# Tuning a minibinder against a response regulatory domain

The starting design is a 71-residue helical minibinder that lays its first and third helices against a response regulatory domain-containing protein from Actinomycetes. All structures here are computed, so read every effect on binding as a prediction, not a measurement.

Target sequence: MRADRPGWHAWWVTVRCLLVDDNLHFLTAARVLLEREGVAVVGTATAAADALHQAADLRPDVTLVDIGLGDESGFDLARQLAAGSDPAPVIMISTHAQDDYATLLATSPALGFISKITLSARAIHDVLAGGGPAAPPVSEPRGR

Starting binder: DDDDDEIERALLRALLFYADFQHKARKSGASSEAISRVRKAIAGFLSSAFRMFEDDFSEDLAELEREFFSQ

Predicted complex (target, then binder):
Amino acid sequence: MRADRPGWHAWWVTVRCLLVDDNLHFLTAARVLLEREGVAVVGTATAAADALHQAADLRPDVTLVDIGLGDESGFDLARQLAAGSDPAPVIMISTHAQDDYATLLATSPALGFISKITLSARAIHDVLAGGGPAAPPVSEPRGR
Amino acid sequence: DDDDDEIERALLRALLFYADFQHKARKSGASSEAISRVRKAIAGFLSSAFRMFEDDFSEDLAELEREFFSQ
């Protein structure tokens, strides 16, 4: 998955996050909560087209995408984001359990899933550190 | 000061739940009496909790309270 870069960064650097959800109340409350927990919410978007523009412009470290994005599919957006140049990880969010989306998640380029009810900076960091919903025990030269 | 941060964090989490519950109830078109009663109970609880701590809120949380519960 990812090479280990021991020592002098990067997990304590402020994560820059783009939030995508058609629920404006959720976006404003999530931004406040995440920023208080040390995540920089660099943008919010309510539609896929705006999210694609902001991702290219802001170059976030991670993009959180609601599975049900109004009339649009969050999984379709995740594929479009992943098709970009040097794409940042995408994490899917939803109020439903991860198991409800197991097949779609398995075939998605999204890095992971977080319940909207338990959304937190810790949850974001855990997904980024684990490398996905089922972080494999990758065999790599480690331990330095 | 740490106690205030914990209370505000808990209220923010409750607002996330309420925002999602409101949104899903509205989008589903299923507006049953039971759903309406649950929504009102959650709103009442949150409004009471905000009133209990209103003098201690930071500006961003006070703005969220007004946005969610304005009359």

Binder helix 1 runs along the target's Phe26, Ala29, Val32 and Leu33 and reaches its loops at Asn23, Thr95 and Ile117. Helix 3 lies alongside, covering the target from His25 to Arg36. Each step mutates the incumbent, the best binder so far.

## Step 1: L16I + D55F

Binder Leu16 rests on target Phe26, Ala29 and Ala30, while Asp55, in a loop, has no lasting contact. With L16I + D55F, is predicted binding tighter, looser or the same?

Much looser. The binder no longer finds a reliable position on the target. Reshaping a central side chain or making a charged loop residue hydrophobic could be responsible, and this pair cannot tell us which.

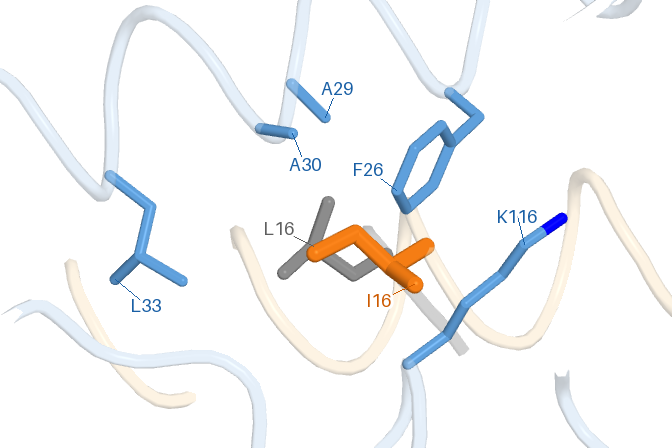
L16I beside target Phe26, Ala29, Ala30 and Leu33, with the old side chain gray, the new one orange and the target's residues blue. The close-ups each come from a single predicted structure, whose polar contacts are dashed; the discussion ignores those that don't recur across predictions.

## Step 2: H23N + F68Q

Binder His23 grazes target Asp22 and Asn23, and Phe68 lies against target His25 and Ala29. Does H23N + F68Q strengthen the modeled hold?

No, it weakens it greatly, and the placement becomes uncertain. Both mutations trade a ring for an amide, and polar glutamine is probably a poor cover for the patch under Phe68.

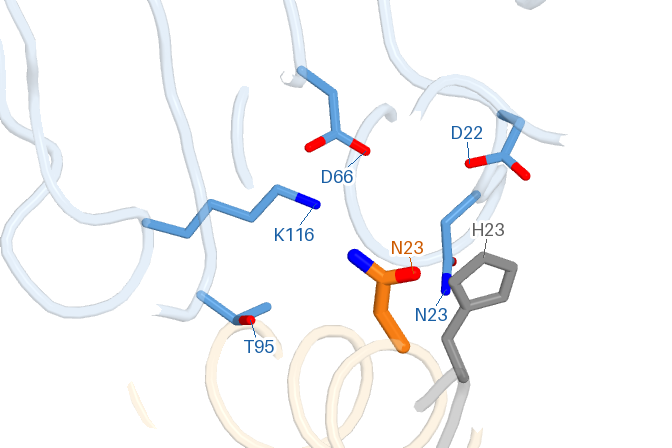
H23N near target Asp22, Asn23 and Thr95.

## Step 3: D20E + E67D + F68L

Binder Asp20 touches target Thr95, Glu67 brushes target His25 and Thr28, and Phe68 covers target His25 and Ala29. Briefly, what does D20E + E67D + F68L do to predicted binding?

It impairs it, leaving no dependable arrangement. Each mutation preserves charge or hydrophobicity, so side-chain length and shape likely matter at one or more of these sites.

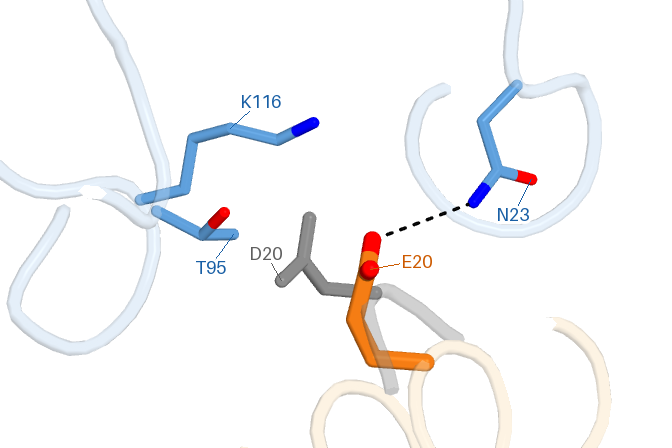
D20E with target Asn23, Thr95 and Lys116.

## Step 4: A19M + L64A

Binder Ala19 nestles against target His25 and Phe26, with a backbone hydrogen bond to target Asn23. Leu64 meets target Thr28, Ala29 and Val32. Should A19M + L64A make binding tighter, looser or no different?

Far looser, by prediction, with no settled complex. Methionine may crowd a snug site, while alanine may leave a gap between helix 3 and the target.

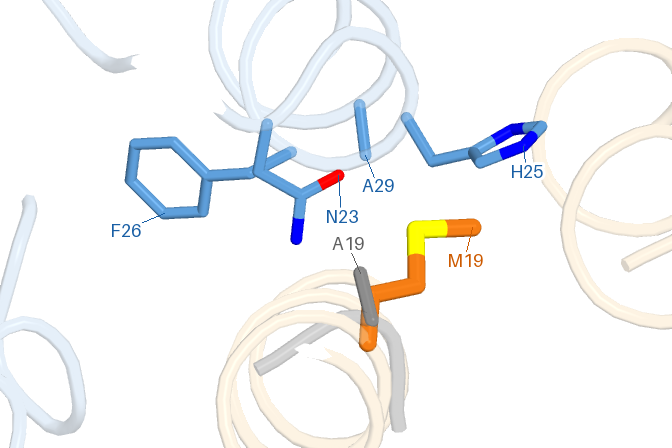
A19M among target Asn23, His25, Phe26 and Ala29.

## Step 5: R13H + L16I

Binder Arg13 leans on target Leu33 and hydrogen-bonds to the backbone of target Leu119. Leu16 sits on target Phe26, Ala29 and Ala30. Is R13H + L16I expected to strengthen the grip?

Yes, it strengthens predicted binding, and both mutations enter the incumbent. His13 keeps the backbone bond and settles against target Ile117 and Thr118, while Ile16 touches target Phe26 and Lys116. Binder Arg9 gains a salt bridge to target Glu37, though Ala19 loses target Phe26.

The compact histidine may fit this loop better than a flexible arginine, but the credit belongs to the pair. Since Ile16 is tolerated here, D55F becomes the likelier culprit in step 1.

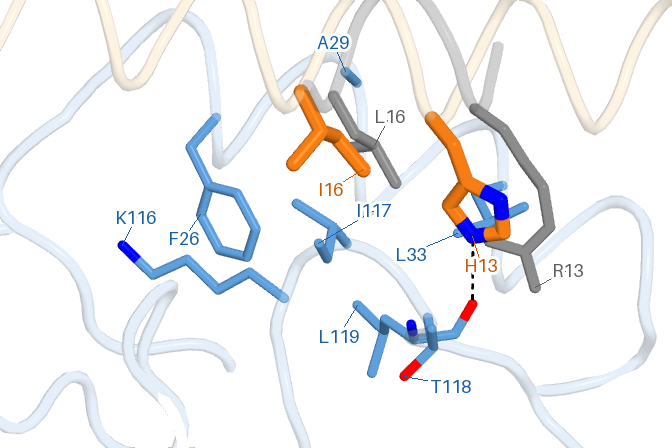
R13H + L16I with target Phe26, Lys116, Ile117, Thr118 and Leu119.

## Step 6: K24H + F68L

In the new incumbent, Lys24 hydrogen-bonds to target Thr95, and Phe68 still spans target His25 and Ala29. How does K24H + F68L affect computed binding?

It impairs it severely. His24 loses the hydrogen bond and only skims target Lys116, and Leu68 keeps just target His25. Binder Gln22 loses its bond to that histidine, and Leu64 leaves target Val32. Helix 1 gains some contacts, but these apparently cannot offset a loosened helix 3 and the missing bonds.

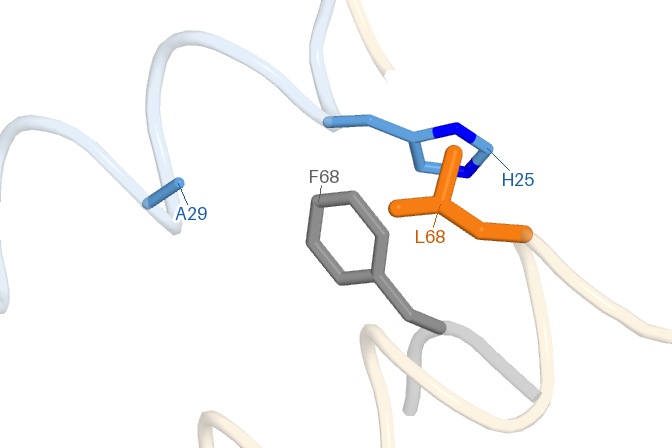
F68L beside target His25 and Ala29.

## Step 7: D2P + F68L

Binder Asp2, at the start of helix 1, has no regular partner on the target, whereas Phe68 contacts target His25 and Ala29. What is the predicted verdict on D2P + F68L: tighter, looser or the same?

Much looser. Pro2 stays clear of the target, and Leu68 again misses target Ala29. The Gln22 bond and the contact between Leu64 and target Val32 vanish as before, along with binder Ser58's bond to target Arg36. The repeated pattern suggests that phenylalanine's broad ring helps seat helix 3.

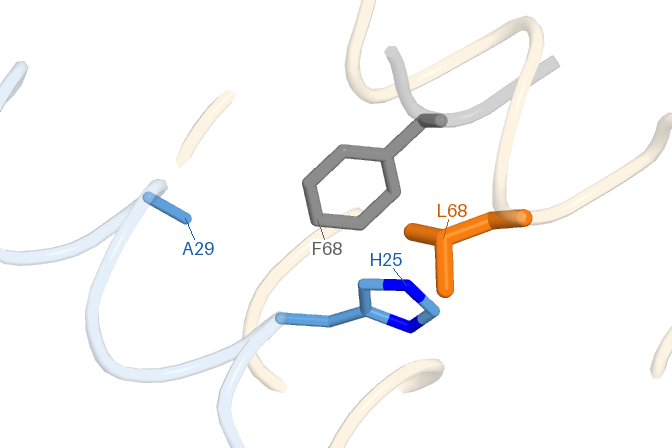
F68L with target His25 and Ala29.

## Step 8: A19H + H23Q + E67S

Binder Ala19 contacts target Asn23 and His25. His23 now hydrogen-bonds to target Asp22 and touches target Asn23, while Glu67 grazes target His25 and Thr28. Does A19H + H23Q + E67S firm up the modeled hold?

No, it becomes far weaker, and the binder has no clear resting place. As in step 4, a larger residue 19 may not fit, though the other mutations could contribute.

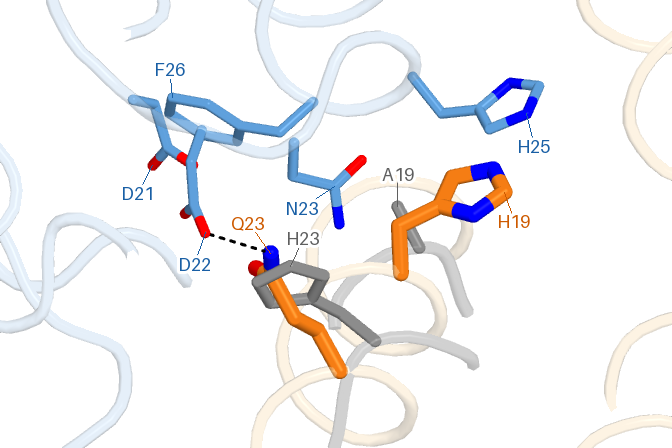
A19H + H23Q near target Asp22, Asn23, His25 and Phe26.

## Step 9: E8P + R9T + L64E

Binder Glu8 and Arg9 form salt bridges with target Arg36 and Glu37, respectively, and Leu64 covers target Thr28, Ala29 and Val32. In short, what is predicted for E8P + R9T + L64E?

Binding suffers badly, and no trustworthy complex emerges. Both bridging charges are removed, proline can disrupt helix 1, and glutamate puts a charge against a largely nonpolar patch. Any of these might suffice.

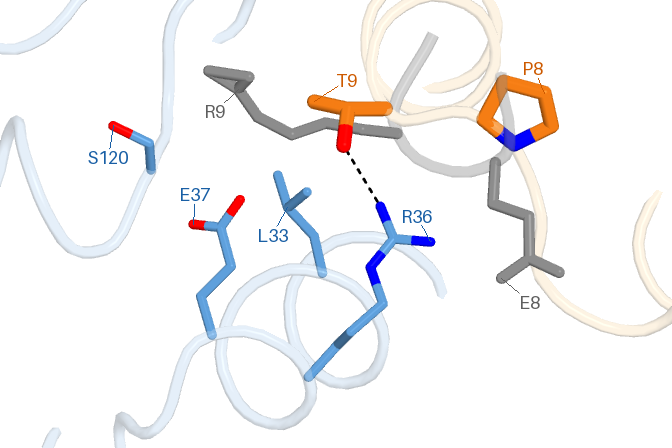
E8P + R9T beside target Leu33, Arg36 and Glu37.

## Step 10: D2P + D20E + L64I

Binder Asp2 makes no lasting contact, Asp20 hydrogen-bonds to target Thr95, and Leu64 lies over target Thr28, Ala29 and Val32. Is modeled binding tighter, looser or unchanged with D2P + D20E + L64I?

Tighter, and all three mutations carry forward. Glu20 still touches target Thr95 and now forms a salt bridge with target Lys116 and a hydrogen bond with target Asn23. Its extra reach plausibly outweighs approaching the like-charged target Asp21. Ile64 keeps target Ala29 and Val32, and Pro2 remains unengaged.

Elsewhere, binder His13 bonds to the backbone of target Ile117, Phe57 meets target Arg36 and Glu63 pairs with target Arg31, although Phe68 loses target Ala29. No mutation is isolated, but the presence of D2P and D20E here casts more suspicion on F68L in steps 3 and 7.

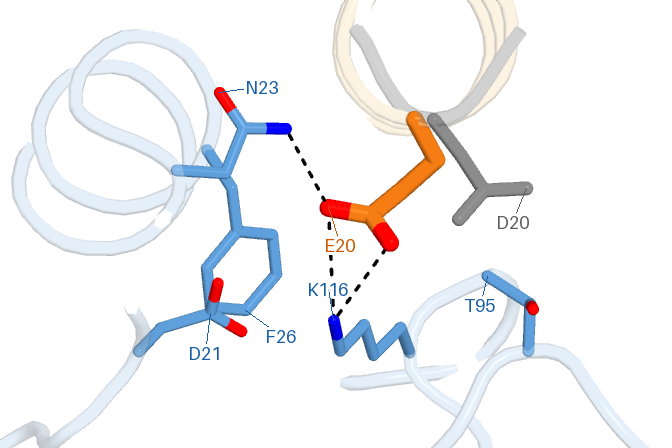
D20E among target Asp21, Asn23, Thr95 and Lys116.

## Step 11: S28A + S31P + V38M

Binder Ser28 in helix 1, Ser31 in the following loop and Val38 in helix 2 all lack steady target contacts. Is S28A + S31P + V38M predicted to strengthen binding?

No, binding gets weaker. The replacements do not engage the target either, so contacts offer no explanation. An effect on the binder's own fold is possible.

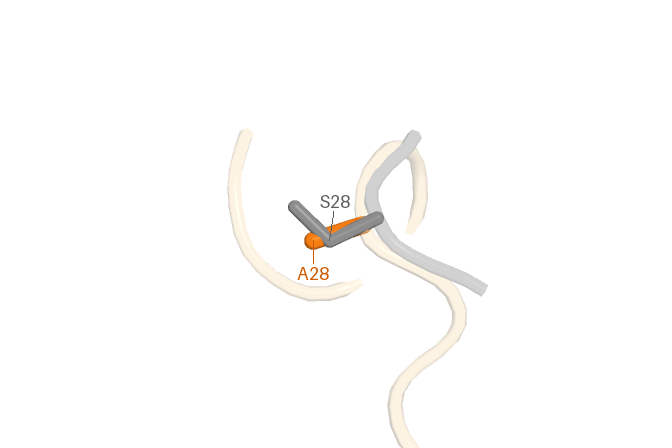
S28A, with no target residue close enough to show.

## Step 12: I16W + K24H + E67S

Binder Ile16 presses on target Phe26 and Lys116. Lys24 now only skirts target Thr95 and His96, and Glu67 rests against target His25 and Thr28. What does I16W + K24H + E67S do to expected binding?

It impairs it sharply, leaving the placement unresolved. Tryptophan is probably too bulky for a site that accepts leucine and isoleucine, but both accompanying mutations have appeared in other large losses.

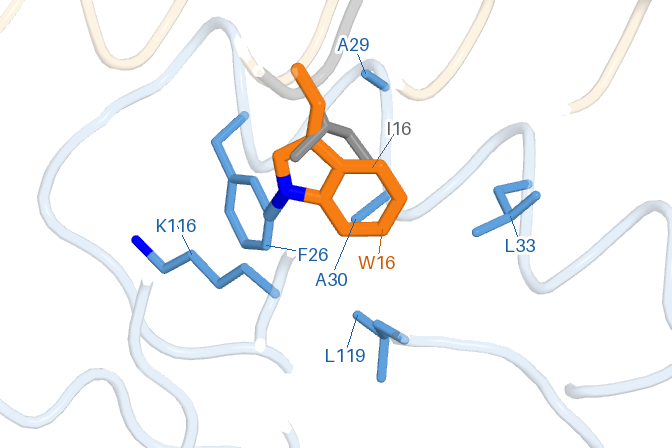
I16W with target Phe26, Ala29, Ala30, Leu33 and Lys116.

## Step 13: R9E + E33S

Binder Arg9 pairs with target Glu37, while Glu33 in helix 2 has no stable target contact. Does the prediction for R9E + E33S come out tighter, looser or the same?

Looser. Glu9 now sets one negative charge beside another, and repulsion is the likely cost, since Ser33 stays off the target. Binder His13 also loses target Ile117. Binder Asp5 gains a salt bridge to target Arg36, apparently too little to compensate.

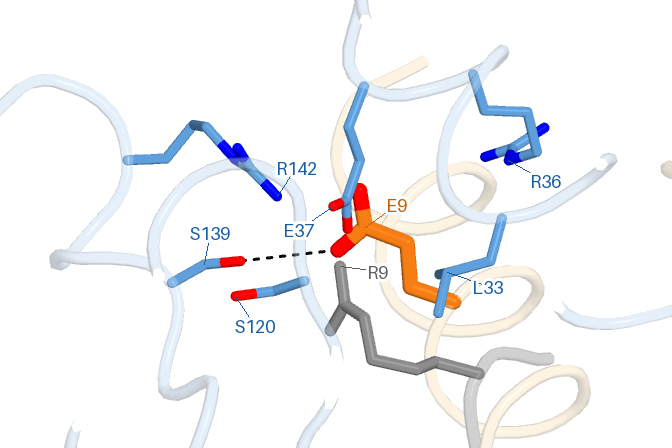
R9E near target Leu33, Arg36 and Glu37.

## Step 14: D60E + E67R + F68L

Binder Asp60 touches target Val32 and forms a salt bridge with target Arg36. Glu67 lies on target His25 and Thr28, and Phe68 on target His25. Does D60E + E67R + F68L reinforce the computed hold?

No, it weakens it. Glu60 keeps target Val32 but loses the bridge, Arg67 makes only glancing contact, and Leu68 stays on target His25. Binder Glu63 also parts from target Arg31. The lost charge pairs probably matter, and they show that a longer acid does not always connect better.

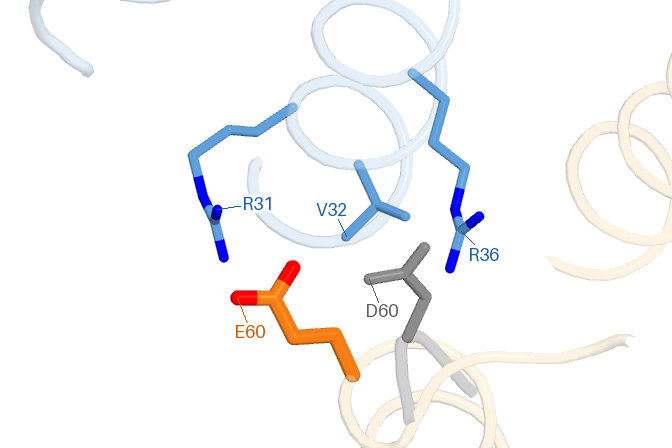
D60E beside target Arg31, Val32 and Arg36.

## Step 15: H23T + E67S + Q71N

Binder His23 bonds to target Asp22 and touches target Asn23. Glu67 contacts target His25 and Thr28, and the terminal Gln71 brushes target Leu24 and His25. Briefly, how does H23T + E67S + Q71N alter predicted binding?

It impairs it greatly, and no convincing placement remains. All three side chains shrink, so they may fall short of their partners at this end of the interface.

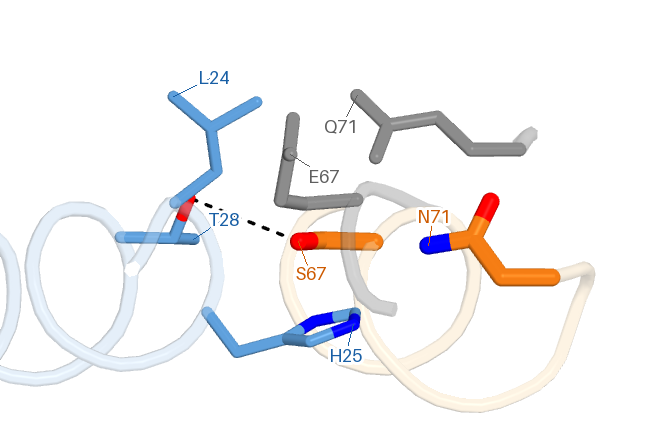
E67S + Q71N near target Leu24, His25 and Thr28.

## Step 16: E20Q + E67Y

Binder Glu20 links target Lys116, Asn23 and Thr95 while lying close to target Asp21. Glu67 meets target His25 and Thr28. Is E20Q + E67Y expected to tighten binding, loosen it or leave it alone?

It loosens it drastically in the prediction, and the complex becomes ill defined. Glutamine would relieve repulsion from target Asp21 but cannot form the salt bridge, which may be worth more. A bulky Tyr67 could also be responsible.

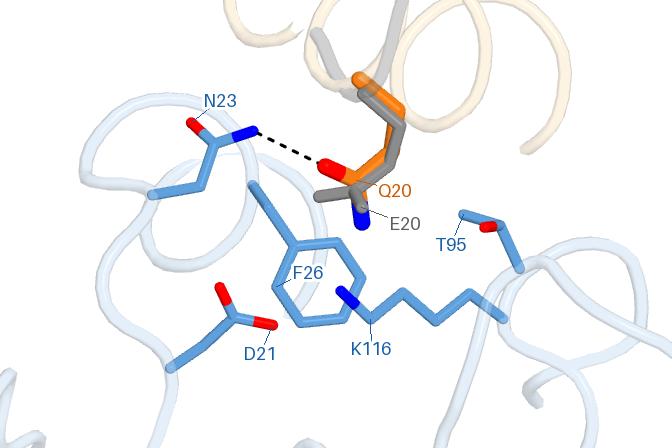
E20Q with target Asp21, Asn23, Thr95 and Lys116.

## Step 17: R9E + F57P

Binder Arg9 bridges to target Glu37, and Phe57 in helix 3 leans against target Arg36. Does R9E + F57P strengthen the predicted grip?

No, it gets far weaker. Glu9 again faces a like charge, and Pro57 loses touch with the target. Binder Asp60 loses its bridge to target Arg36, and Ile64 slips off target Ala29. The loss exceeds that in step 13, suggesting that proline adds damage by removing the ring and unsettling helix 3.

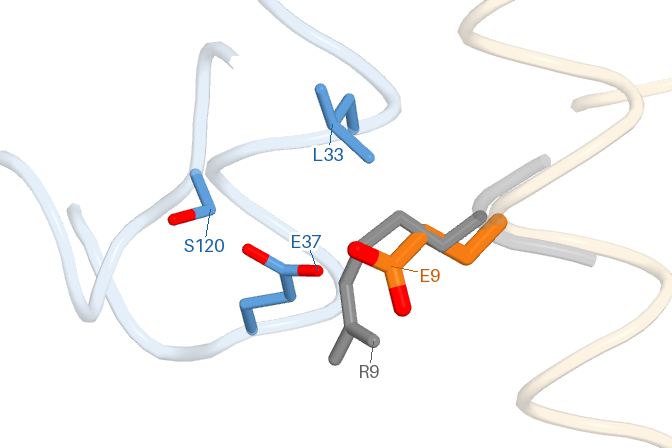
R9E beside target Leu33, Glu37 and Ser120.

## Step 18: L11I + F45Y

Neither binder Leu11 in helix 1 nor Phe45 in helix 2 consistently touches the target. What is the modeled effect of L11I + F45Y on binding?

It improves it, and both mutations are kept. The new residues also stay off the target, but binder Ile16 gains target Ala30 and Glu67 gains target Leu24. Altered packing within the binder may adjust its helices, though the contacts do not establish a cause.

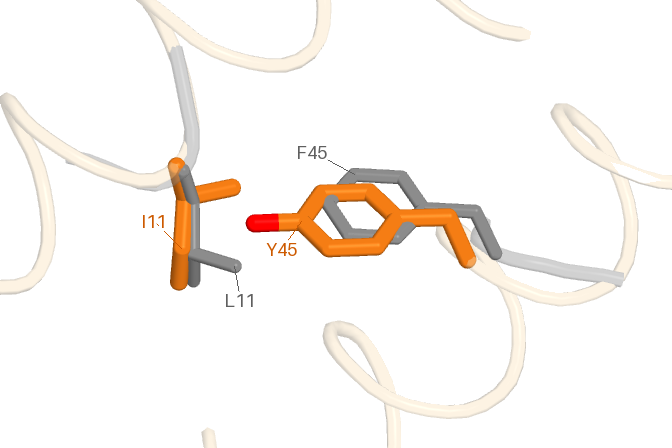
L11I + F45Y, with no target residue near enough to draw.

## The resulting design

The best design is the incumbent after step 18, carrying D2P + L11I + R13H + L16I + D20E + F45Y + L64I. It is predicted to bind far better than the start, with a confidently modeled interface.

Final binder: DPDDDEIERAILHALIFYAEFQHKARKSGASSEAISRVRKAIAGYLSSAFRMFEDDFSEDLAEIEREFFSQ

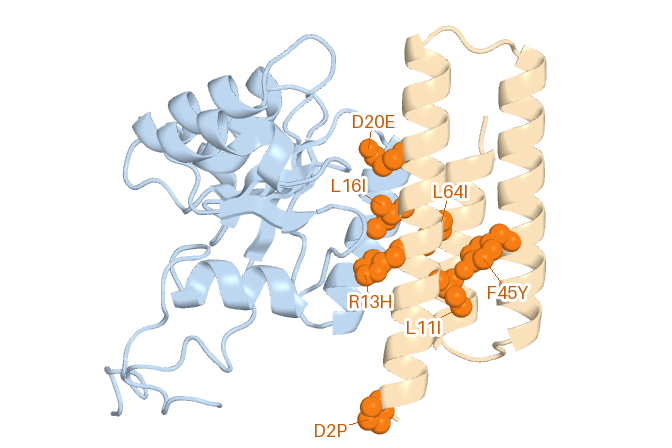
The final complex, with the target pale blue, the binder pale orange and side chains that differ from the start as orange spheres.

## What this target wants

The predictions favor a hydrophobic center of medium-sized side chains, with binder Leu12, Ile16 and Ile64 covering target Phe26, Ala29, Ala30, Val32 and Leu33. They also favor a small Ala19 and an aromatic Phe68 beside target His25. Along the target's Ile117 to Leu119 loop, binder His13 supplies backbone hydrogen bonds and Phe17 adds nonpolar contact.

Around that center, the favored designs match charges. Binder Glu8, Asp56 and Asp60 pair with target Arg36, Arg9 with target Glu37, Glu20 with target Lys116, and Glu63 with target Arg31. Binder His23 and Lys27 engage target Asp22, and Glu67 lies against target Leu24, His25 and Thr28.

The predictions argue against bulky residues at binder positions 16 and 19, an acid at 9, a tiny or charged residue at 64, replacing His23, Glu67 or Phe68, and proline at 8 or 57. Because mutations always came in groups, these preferences remain inferences, best supported where a pattern recurs, as with F68L and R9E.